Interviewer: The target is a type II toxin-antitoxin system HicA family toxin from Halobacteria.

Target sequence: MADPLRADAGELTAEEILTALHDGRRVIVKTEMLGSKHEITLRHDGGVYYCDTPTTLHKHESTEEMRQCIQNQGYAAD

Starting antibody Fv, with heavy (HC) and light (LC) chains each numbered sequentially: VH: QVQLVQSGAEVKKPGASVKVSCKAFGYNFLGSLIHWVRQAPGQGLEWVGWILINNGDTRYAQKFQGRVTMTRDTSISTAYMELSRLRSDDTAVYYCARANKGVVGRFISWGQGTMVTVSS VL: DIQMTQSPSSVSASVGDRVTIACQASQYIDSLLNWYQQRPGKAPQLLIYKASSLHSGVPSRFSGSGSGTDFTLTINSLQPEDFATYYCQQFYSPPLTFGGGTKLEIK

In silico complex, binder last:
Amino acid sequence: MADPLRADAGELTAEEILTALHDGRRVIVKTEMLGSKHEITLRHDGGVYYCDTPTTLHKHESTEEMRQCIQNQGYAAD
Amino acid sequence: QVQLVQSGAEVKKPGASVKVSCKAFGYNFLGSLIHWVRQAPGQGLEWVGWILINNGDTRYAQKFQGRVTMTRDTSISTAYMELSRLRSDDTAVYYCARANKGVVGRFISWGQGTMVTVSS
Amino acid sequence: DIQMTQSPSSVSASVGDRVTIACQASQYIDSLLNWYQQRPGKAPQLLIYKASSLHSGVPSRFSGSGSGTDFTLTINSLQPEDFATYYCQQFYSPPLTFGGGTKLEIK
Repeated sequence: MADPLRADAGELTAEEILTALHDGRRVIVKTEMLGSKHEITLRHDGGVYYCDTPTTLHKHESTEEMRQCIQNQGYAAD
Repeated sequence: QVQLVQSGAEVKKPGASVKVSCKAFGYNFLGSLIHWVRQAPGQGLEWVGWILINNGDTRYAQKFQGRVTMTRDTSISTAYMELSRLRSDDTAVYYCARANKGVVGRFISWGQGTMVTVSS
Repeated sequence: DIQMTQSPSSVSASVGDRVTIACQASQYIDSLLNWYQQRPGKAPQLLIYKASSLHSGVPSRFSGSGSGTDFTLTINSLQPEDFATYYCQQFYSPPLTFGGGTKLEIK
């Protein structure tokens, strides 16, 4: 049982995030939208990746789908 | 490596429209948004608006509402700003700048600028 | 709209000097303020993010501080390449707004 990894959006690369998820850590991403701060939890549990968004919780079974979600939501560095 | 390349300078008459392009290289275009910022000669910076690249949603500064349209073509990683009913006080350098969608207000990279001159 | 007031509008300084530039918001903006450097004829470049965090590749002689409404950019030991115009920018609420700029000139 590992402590969550906390980062601002754009601080970690997608690969760093995925590595943490594969190590069994939750990744908590802090986003800032027009003065509003939000914490988004990314996790890998039971073979499923969860990619939380402001409007929809995305579930993915492949690493590539999760990478694309992380990148398209702006959670990772370029 | 990350680069925003804008279209060339434009000279327009009052009442015309101009469309400036901004082509992105070297980063995840879909995970970003593009701001447009202008700078009149010898003056400061003025935010025009933004476009979210993944879905095309826009927000414009109130003074440009009704005259500006921002679009994008994700197949060629290009954003556009069109400004209509041009006036002489629209003369400025127009910059595109990228932000990460997760931190919308941080302008990480800027294009080289496009001079738009409006004169009769 | 949130108005950003920079002072001074210009400053003359010598290489090696310490310079402080102020930026004041018309209302509370937390620490949601960035600083940009613009050299003559060039696009702005991000310098400081969220009041005090140095952008990647920015020399440590640059520092930012402040929260709420009052913010400061400090440049220690000025170098020839630091002579430029500096802008603050809030991102607390739209429209995103910039200060009027501070032109830093060589004495």

Designer: All structures and binding outcomes here are computer predictions, not measurements.

Interviewer: The first mutant is HC G102L + LC F91Y. What do the original residues touch?

Designer: The starting design has no reliable pose to tell us. The mutant is predicted to bind more tightly and becomes the current lead. HC L102, in CDR-H3, nestles against target A9, T31 and Y75 and forms a backbone-to-backbone hydrogen bond with target E32. LC Y91, in CDR-L3, touches and hydrogen-bonds to that same glutamate. Added nonpolar bulk and the new hydroxyl may both help, but their effects cannot be separated.

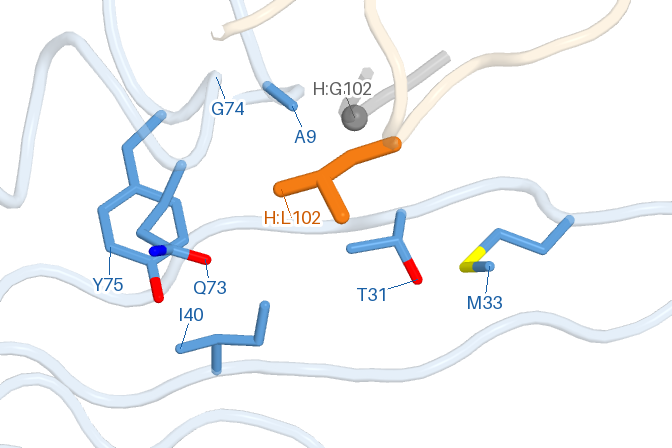
HC G102L is shown near target A9, T31 and Y75, with the old side chain gray, the new one orange and target residues blue. Throughout, dashed lines are the polar contacts of just the one model drawn; the text goes by what most predictions agree on, which may be fewer bonds.

Interviewer: What about HC N28V + HC R59Q?

Designer: HC N28, in CDR-H1, touches target Q71 and hydrogen-bonds to target N72 and, through its backbone, D78. HC R59, in CDR-H2, grazes target L34. Predicted affinity is essentially unchanged, so the current lead stays. Valine replaces the bond to target N72 with packing, which may compensate, while glutamine makes no lasting contact.

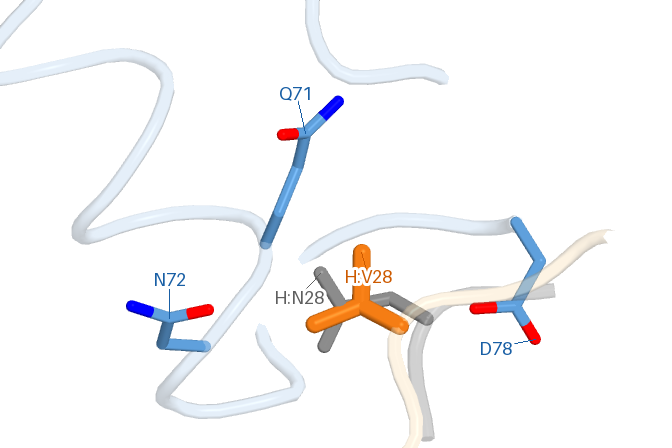
HC N28V is shown with target Q71, N72 and D78.

Interviewer: HC G31, also in CDR-H1, skims target Q71, N72 and G74. How does HC G31L fare?

Designer: It is computed to be neutral and is not kept. Leucine rests against target N72, but HC N28 loses its hydrogen bonds and HC N100 its packing against target G74, so gains and losses may cancel.

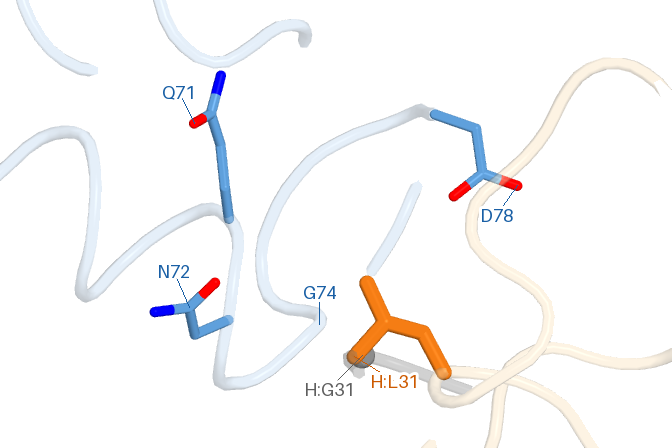
HC G31L appears beside target Q71, N72 and G74.

Interviewer: And HC N28G + HC N100T?

Designer: HC N28 engages target Q71, N72 and D78, while HC N100, in CDR-H3, lies against target G74 and hydrogen-bonds to its backbone. This is a far poorer predicted binder, and it is dropped. No reliable pose emerges. Losing the amides could explain that, though neither mutation can be blamed individually.

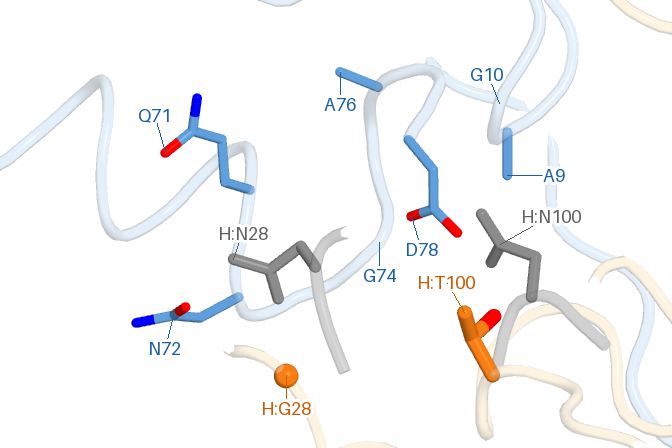
HC N28G + HC N100T is shown with target Q71, N72, G74 and D78.

Interviewer: How about HC N100L + LC K50N?

Designer: HC N100 holds target G74, and LC K50, in CDR-L2, forms a salt bridge with target D8 and touches target E32. The pair is expected to reduce affinity, so the current lead stands. The pose is again uncertain, but removing a hydrogen-bonding group and a complementary charge is a plausible cause.

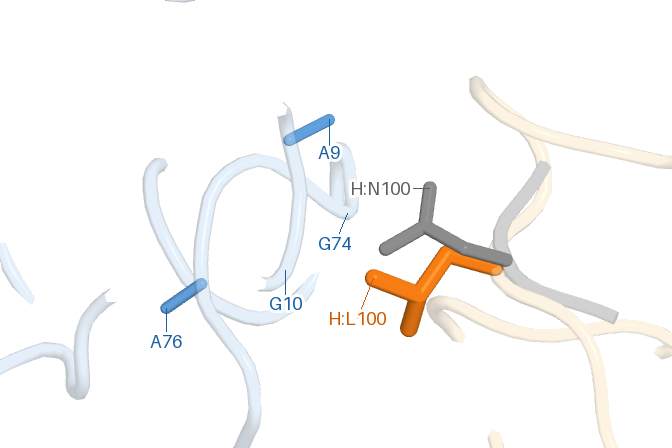
HC N100L is shown near target A9, G10 and G74.

Interviewer: LC P94, in CDR-L3, sits against target L34. What does LC P94A do?

Designer: It is predicted to stabilize the complex and joins the current lead. Alanine only brushes target L34, so the contacts do not explain the gain. Perhaps the loop settles more easily without proline's rigid ring.

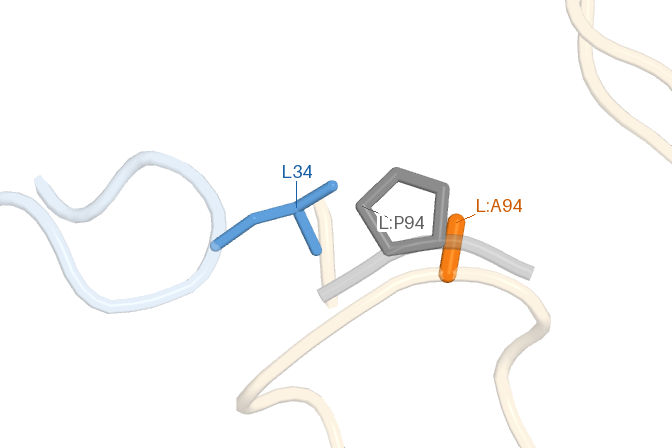
LC P94A appears next to target L34.

Interviewer: HC N100 now touches target A9 as well as G74. What happens with HC N100D?

Designer: The mutant is predicted to bind much more weakly and is set aside. It has no dependable pose. Aspartate matches asparagine's size but cannot donate a side-chain hydrogen bond, and its charge is probably costly beside the backbone of target G74.

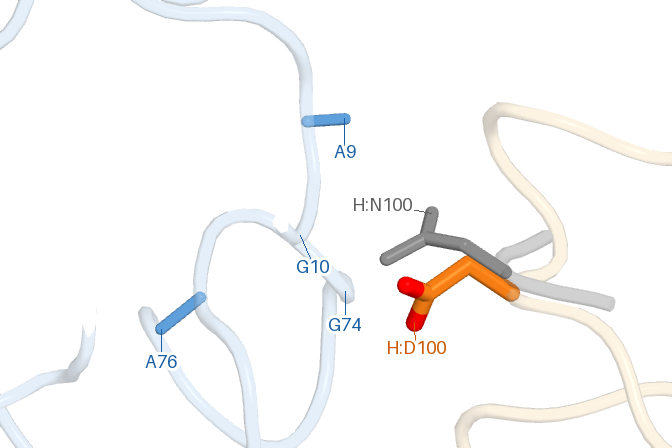
HC N100D is shown with target A9, G10 and G74.

Interviewer: LC Y91 lies against target E32 and hydrogen-bonds to it. What about LC Y91R?

Designer: That is computed to be unfavorable, so tyrosine stays. Arginine bonds to the backbone of target E32 without forming a salt bridge, and HC V104 loses its own backbone bond there. The aromatic ring apparently fits better than a flexible positive side chain.

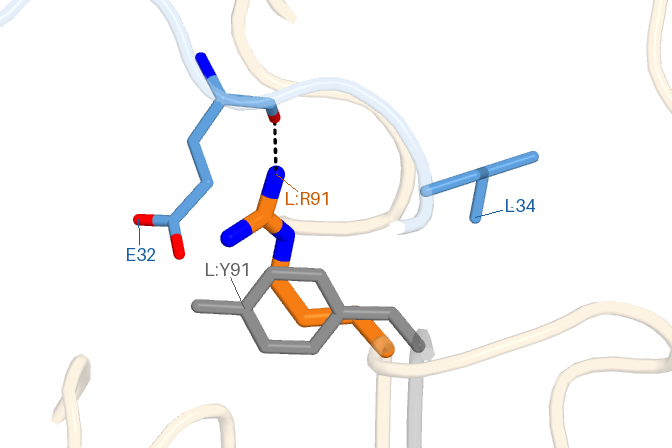
LC Y91R appears with target E32 and L34.

Interviewer: LC S31, in CDR-L1, has no consistent target contact. How does LC S31D do?

Designer: It is expected to enhance affinity and is carried forward. Aspartate forms a salt bridge with target K37, the likely source of the gain. LC K50 also gains a bridge to target E32, and LC Y92 a backbone bond with target G35.

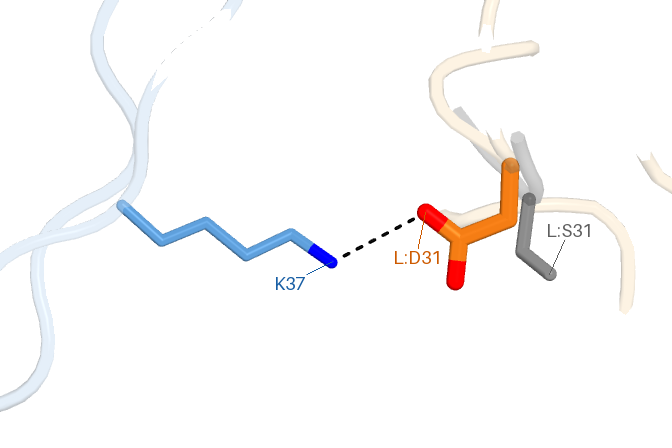
LC S31D is shown beside target K37.

Interviewer: What of HC N100L + HC V103R?

Designer: Both original residues touch target A9, with HC N100 also bonding to target G74 and HC V103 meeting target E32. The combination is predicted to destabilize the complex greatly and is discarded. Leucine contacts target G10 instead, and arginine bonds to the backbone of target A9. Losing the bond to target G74 probably matters, though arginine may share the blame.

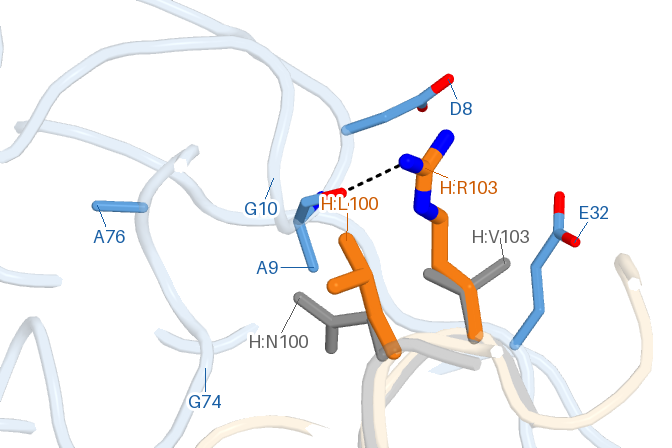
HC N100L + HC V103R is shown among target A9, G10, E32 and G74.

Interviewer: HC R98, in CDR-H3, makes a salt bridge with target D78. And with HC R98K?

Designer: Predicted binding is about the same, and the current lead keeps arginine. Lysine preserves the bridge, suggesting that either positive side chain serves.

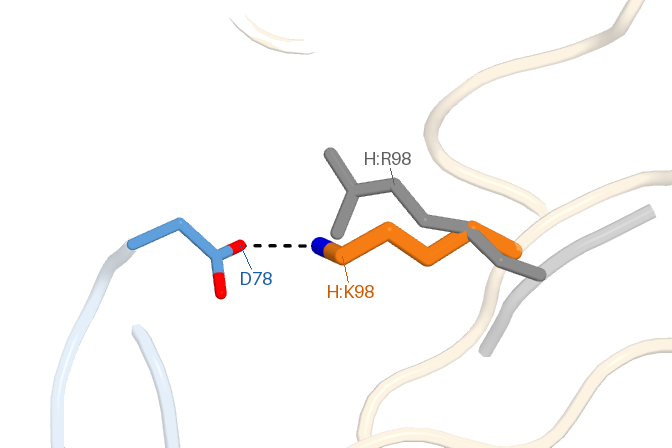
HC R98K appears beside target D78.

Interviewer: HC R106, in the same loop, bridges to target D8 and E32. What does HC R106Y do?

Designer: It is computed to be strongly unfavorable and is not adopted. Tyrosine makes no persistent contact, and a new bridge between LC D30 and target K37 does not compensate. This acidic patch seems to need the positive charge.

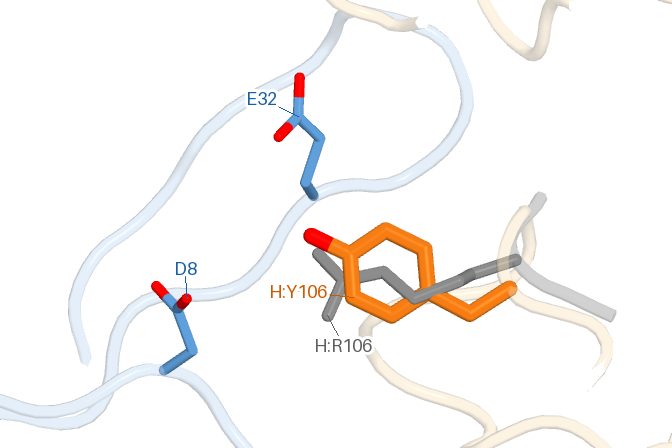
HC R106Y is shown with target D8 and E32.

Interviewer: HC L102 sits among target A9, T31, G74 and Y75, with its backbone bonded to target E32. How does HC L102I compare?

Designer: It is a poorer predicted binder, so leucine remains. Isoleucine keeps the same contacts, which leaves the cause unclear. HC R106 does lose its bridge to target D8, so branching nearer the backbone may shift the loop.

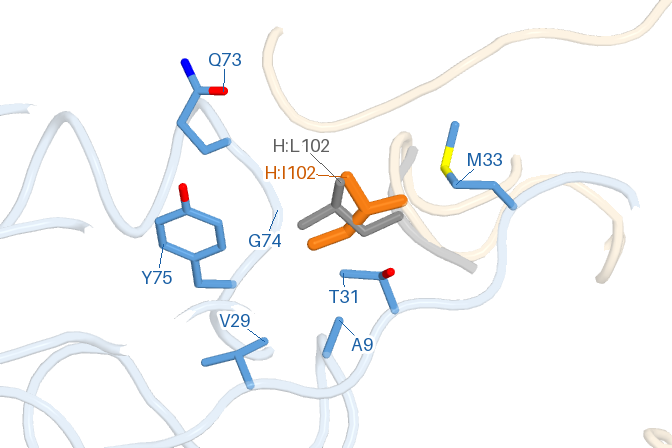
HC L102I appears among target A9, T31, G74 and Y75.

Interviewer: And HC L102H, starting from those same contacts?

Designer: Expected affinity falls sharply, and leucine again stays. Histidine keeps the backbone pairing and adds a hydrogen bond to the backbone of target Q73, but loses target A9 and G74. A polar ring probably fills this site less well.

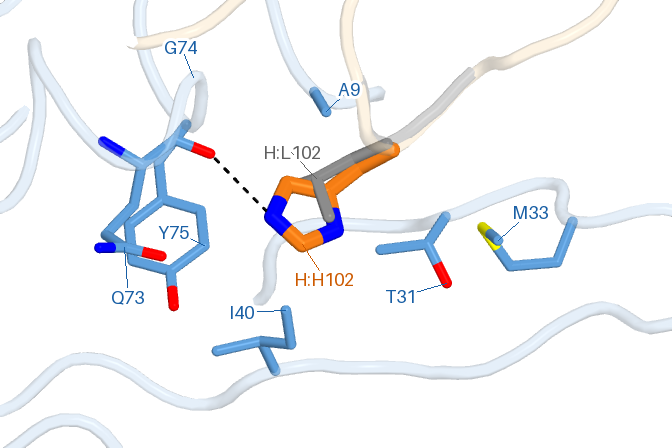
HC L102H is shown near target A9, T31, Q73 and Y75.

Interviewer: What about LC D31I + LC K50N?

Designer: LC D31 pairs with target K37, and LC K50 with target D8 and E32. The mutant is predicted to bind more weakly and is dropped. Isoleucine merely grazes target K37, as asparagine does target E32. The lost salt bridges are the likely cost, in unknown shares.

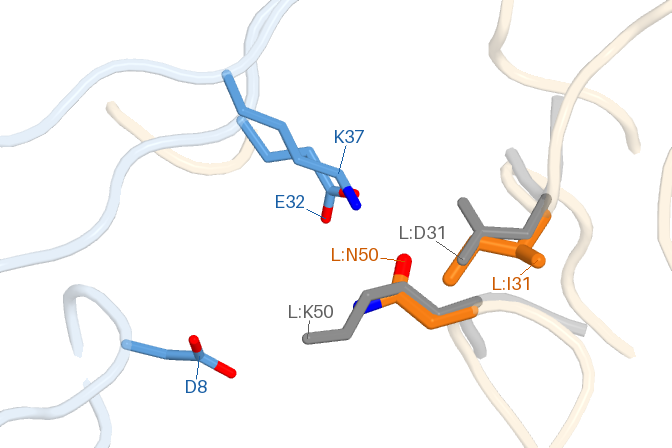
LC D31I + LC K50N appears with target D8, E32 and K37.

Interviewer: LC L32, in CDR-L1, rests on target G35. How does LC L32S fare?

Designer: It is a better predicted binder and becomes the current lead. Serine only skims target E32 and G35, but LC D30 gains a bridge to target K37 and LC Y91 settles against target E32. A smaller side chain may let its neighbors approach, outweighing some lost HC contacts and the like charges of LC D31 and target E32 coming close.

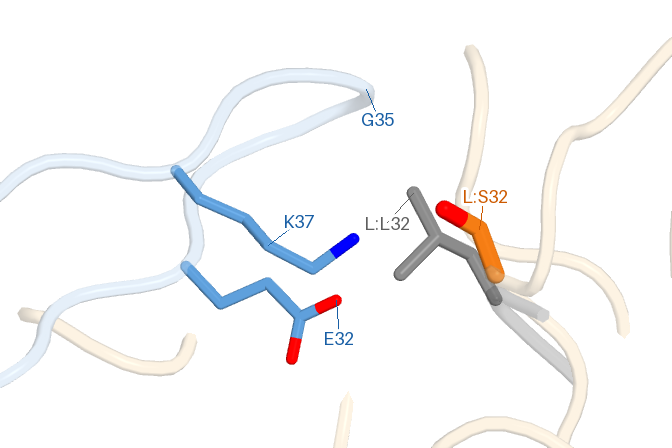
LC L32S is shown with target E32, G35 and K37.

Interviewer: HC F107, in CDR-H3, has no lasting target contact. What happens with HC F107L?

Designer: Computed binding hardly changes, so the current lead stands. Leucine also stays off the target, which may explain the tolerance, although HC R106 loses its bridge to target E32.

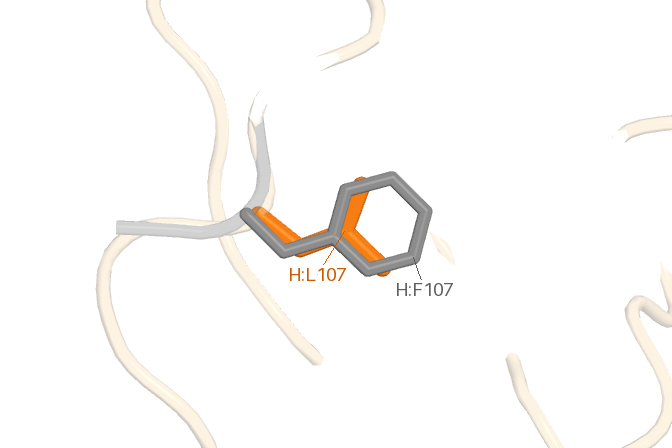
HC F107L is shown with no target residue close enough to draw.

Interviewer: Which design comes out best overall?

Designer: The one carrying HC G102L + LC S31D + LC L32S + LC F91Y + LC P94A. It is predicted to bind far more tightly than the start, with a confidently modelled interface.

Its sequence: VH: QVQLVQSGAEVKKPGASVKVSCKAFGYNFLGSLIHWVRQAPGQGLEWVGWILINNGDTRYAQKFQGRVTMTRDTSISTAYMELSRLRSDDTAVYYCARANKLVVGRFISWGQGTMVTVSS VL: DIQMTQSPSSVSASVGDRVTIACQASQYIDDSLNWYQQRPGKAPQLLIYKASSLHSGVPSRFSGSGSGTDFTLTINSLQPEDFATYYCQQYYSAPLTFGGGTKLEIK

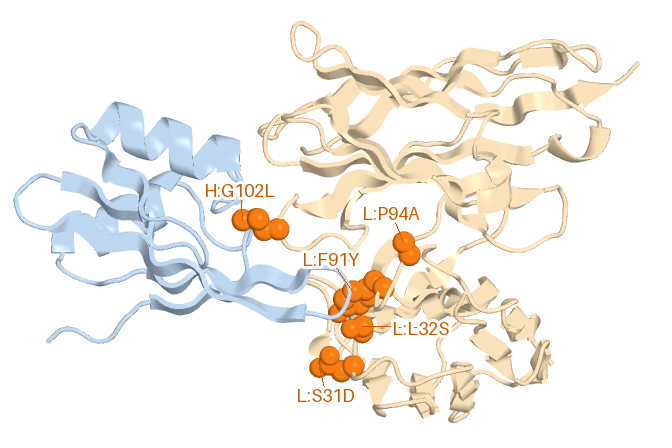
The final complex is shown with the target pale blue, the binder pale orange and side chains that differ from the start as orange spheres.

Interviewer: What does this target want from a binder?

Designer: The predictions favor a CDR-H3 with leucine at HC 102 against target A9, T31 and Y75, asparagine at HC 100 bonding to target G74, and backbone pairing from HC 102 and 104 to target E32. Around that core, they favor complementary charges: HC R106 and LC K50 by target D8 and E32, and aspartates at LC 30 and 31 by target K37. Tyrosine suits LC 91, and small residues suit LC 32 and 94.

They argue against replacing HC N100, putting isoleucine or histidine at HC 102 or arginine at LC 91, and removing the positive charges facing the acidic patch.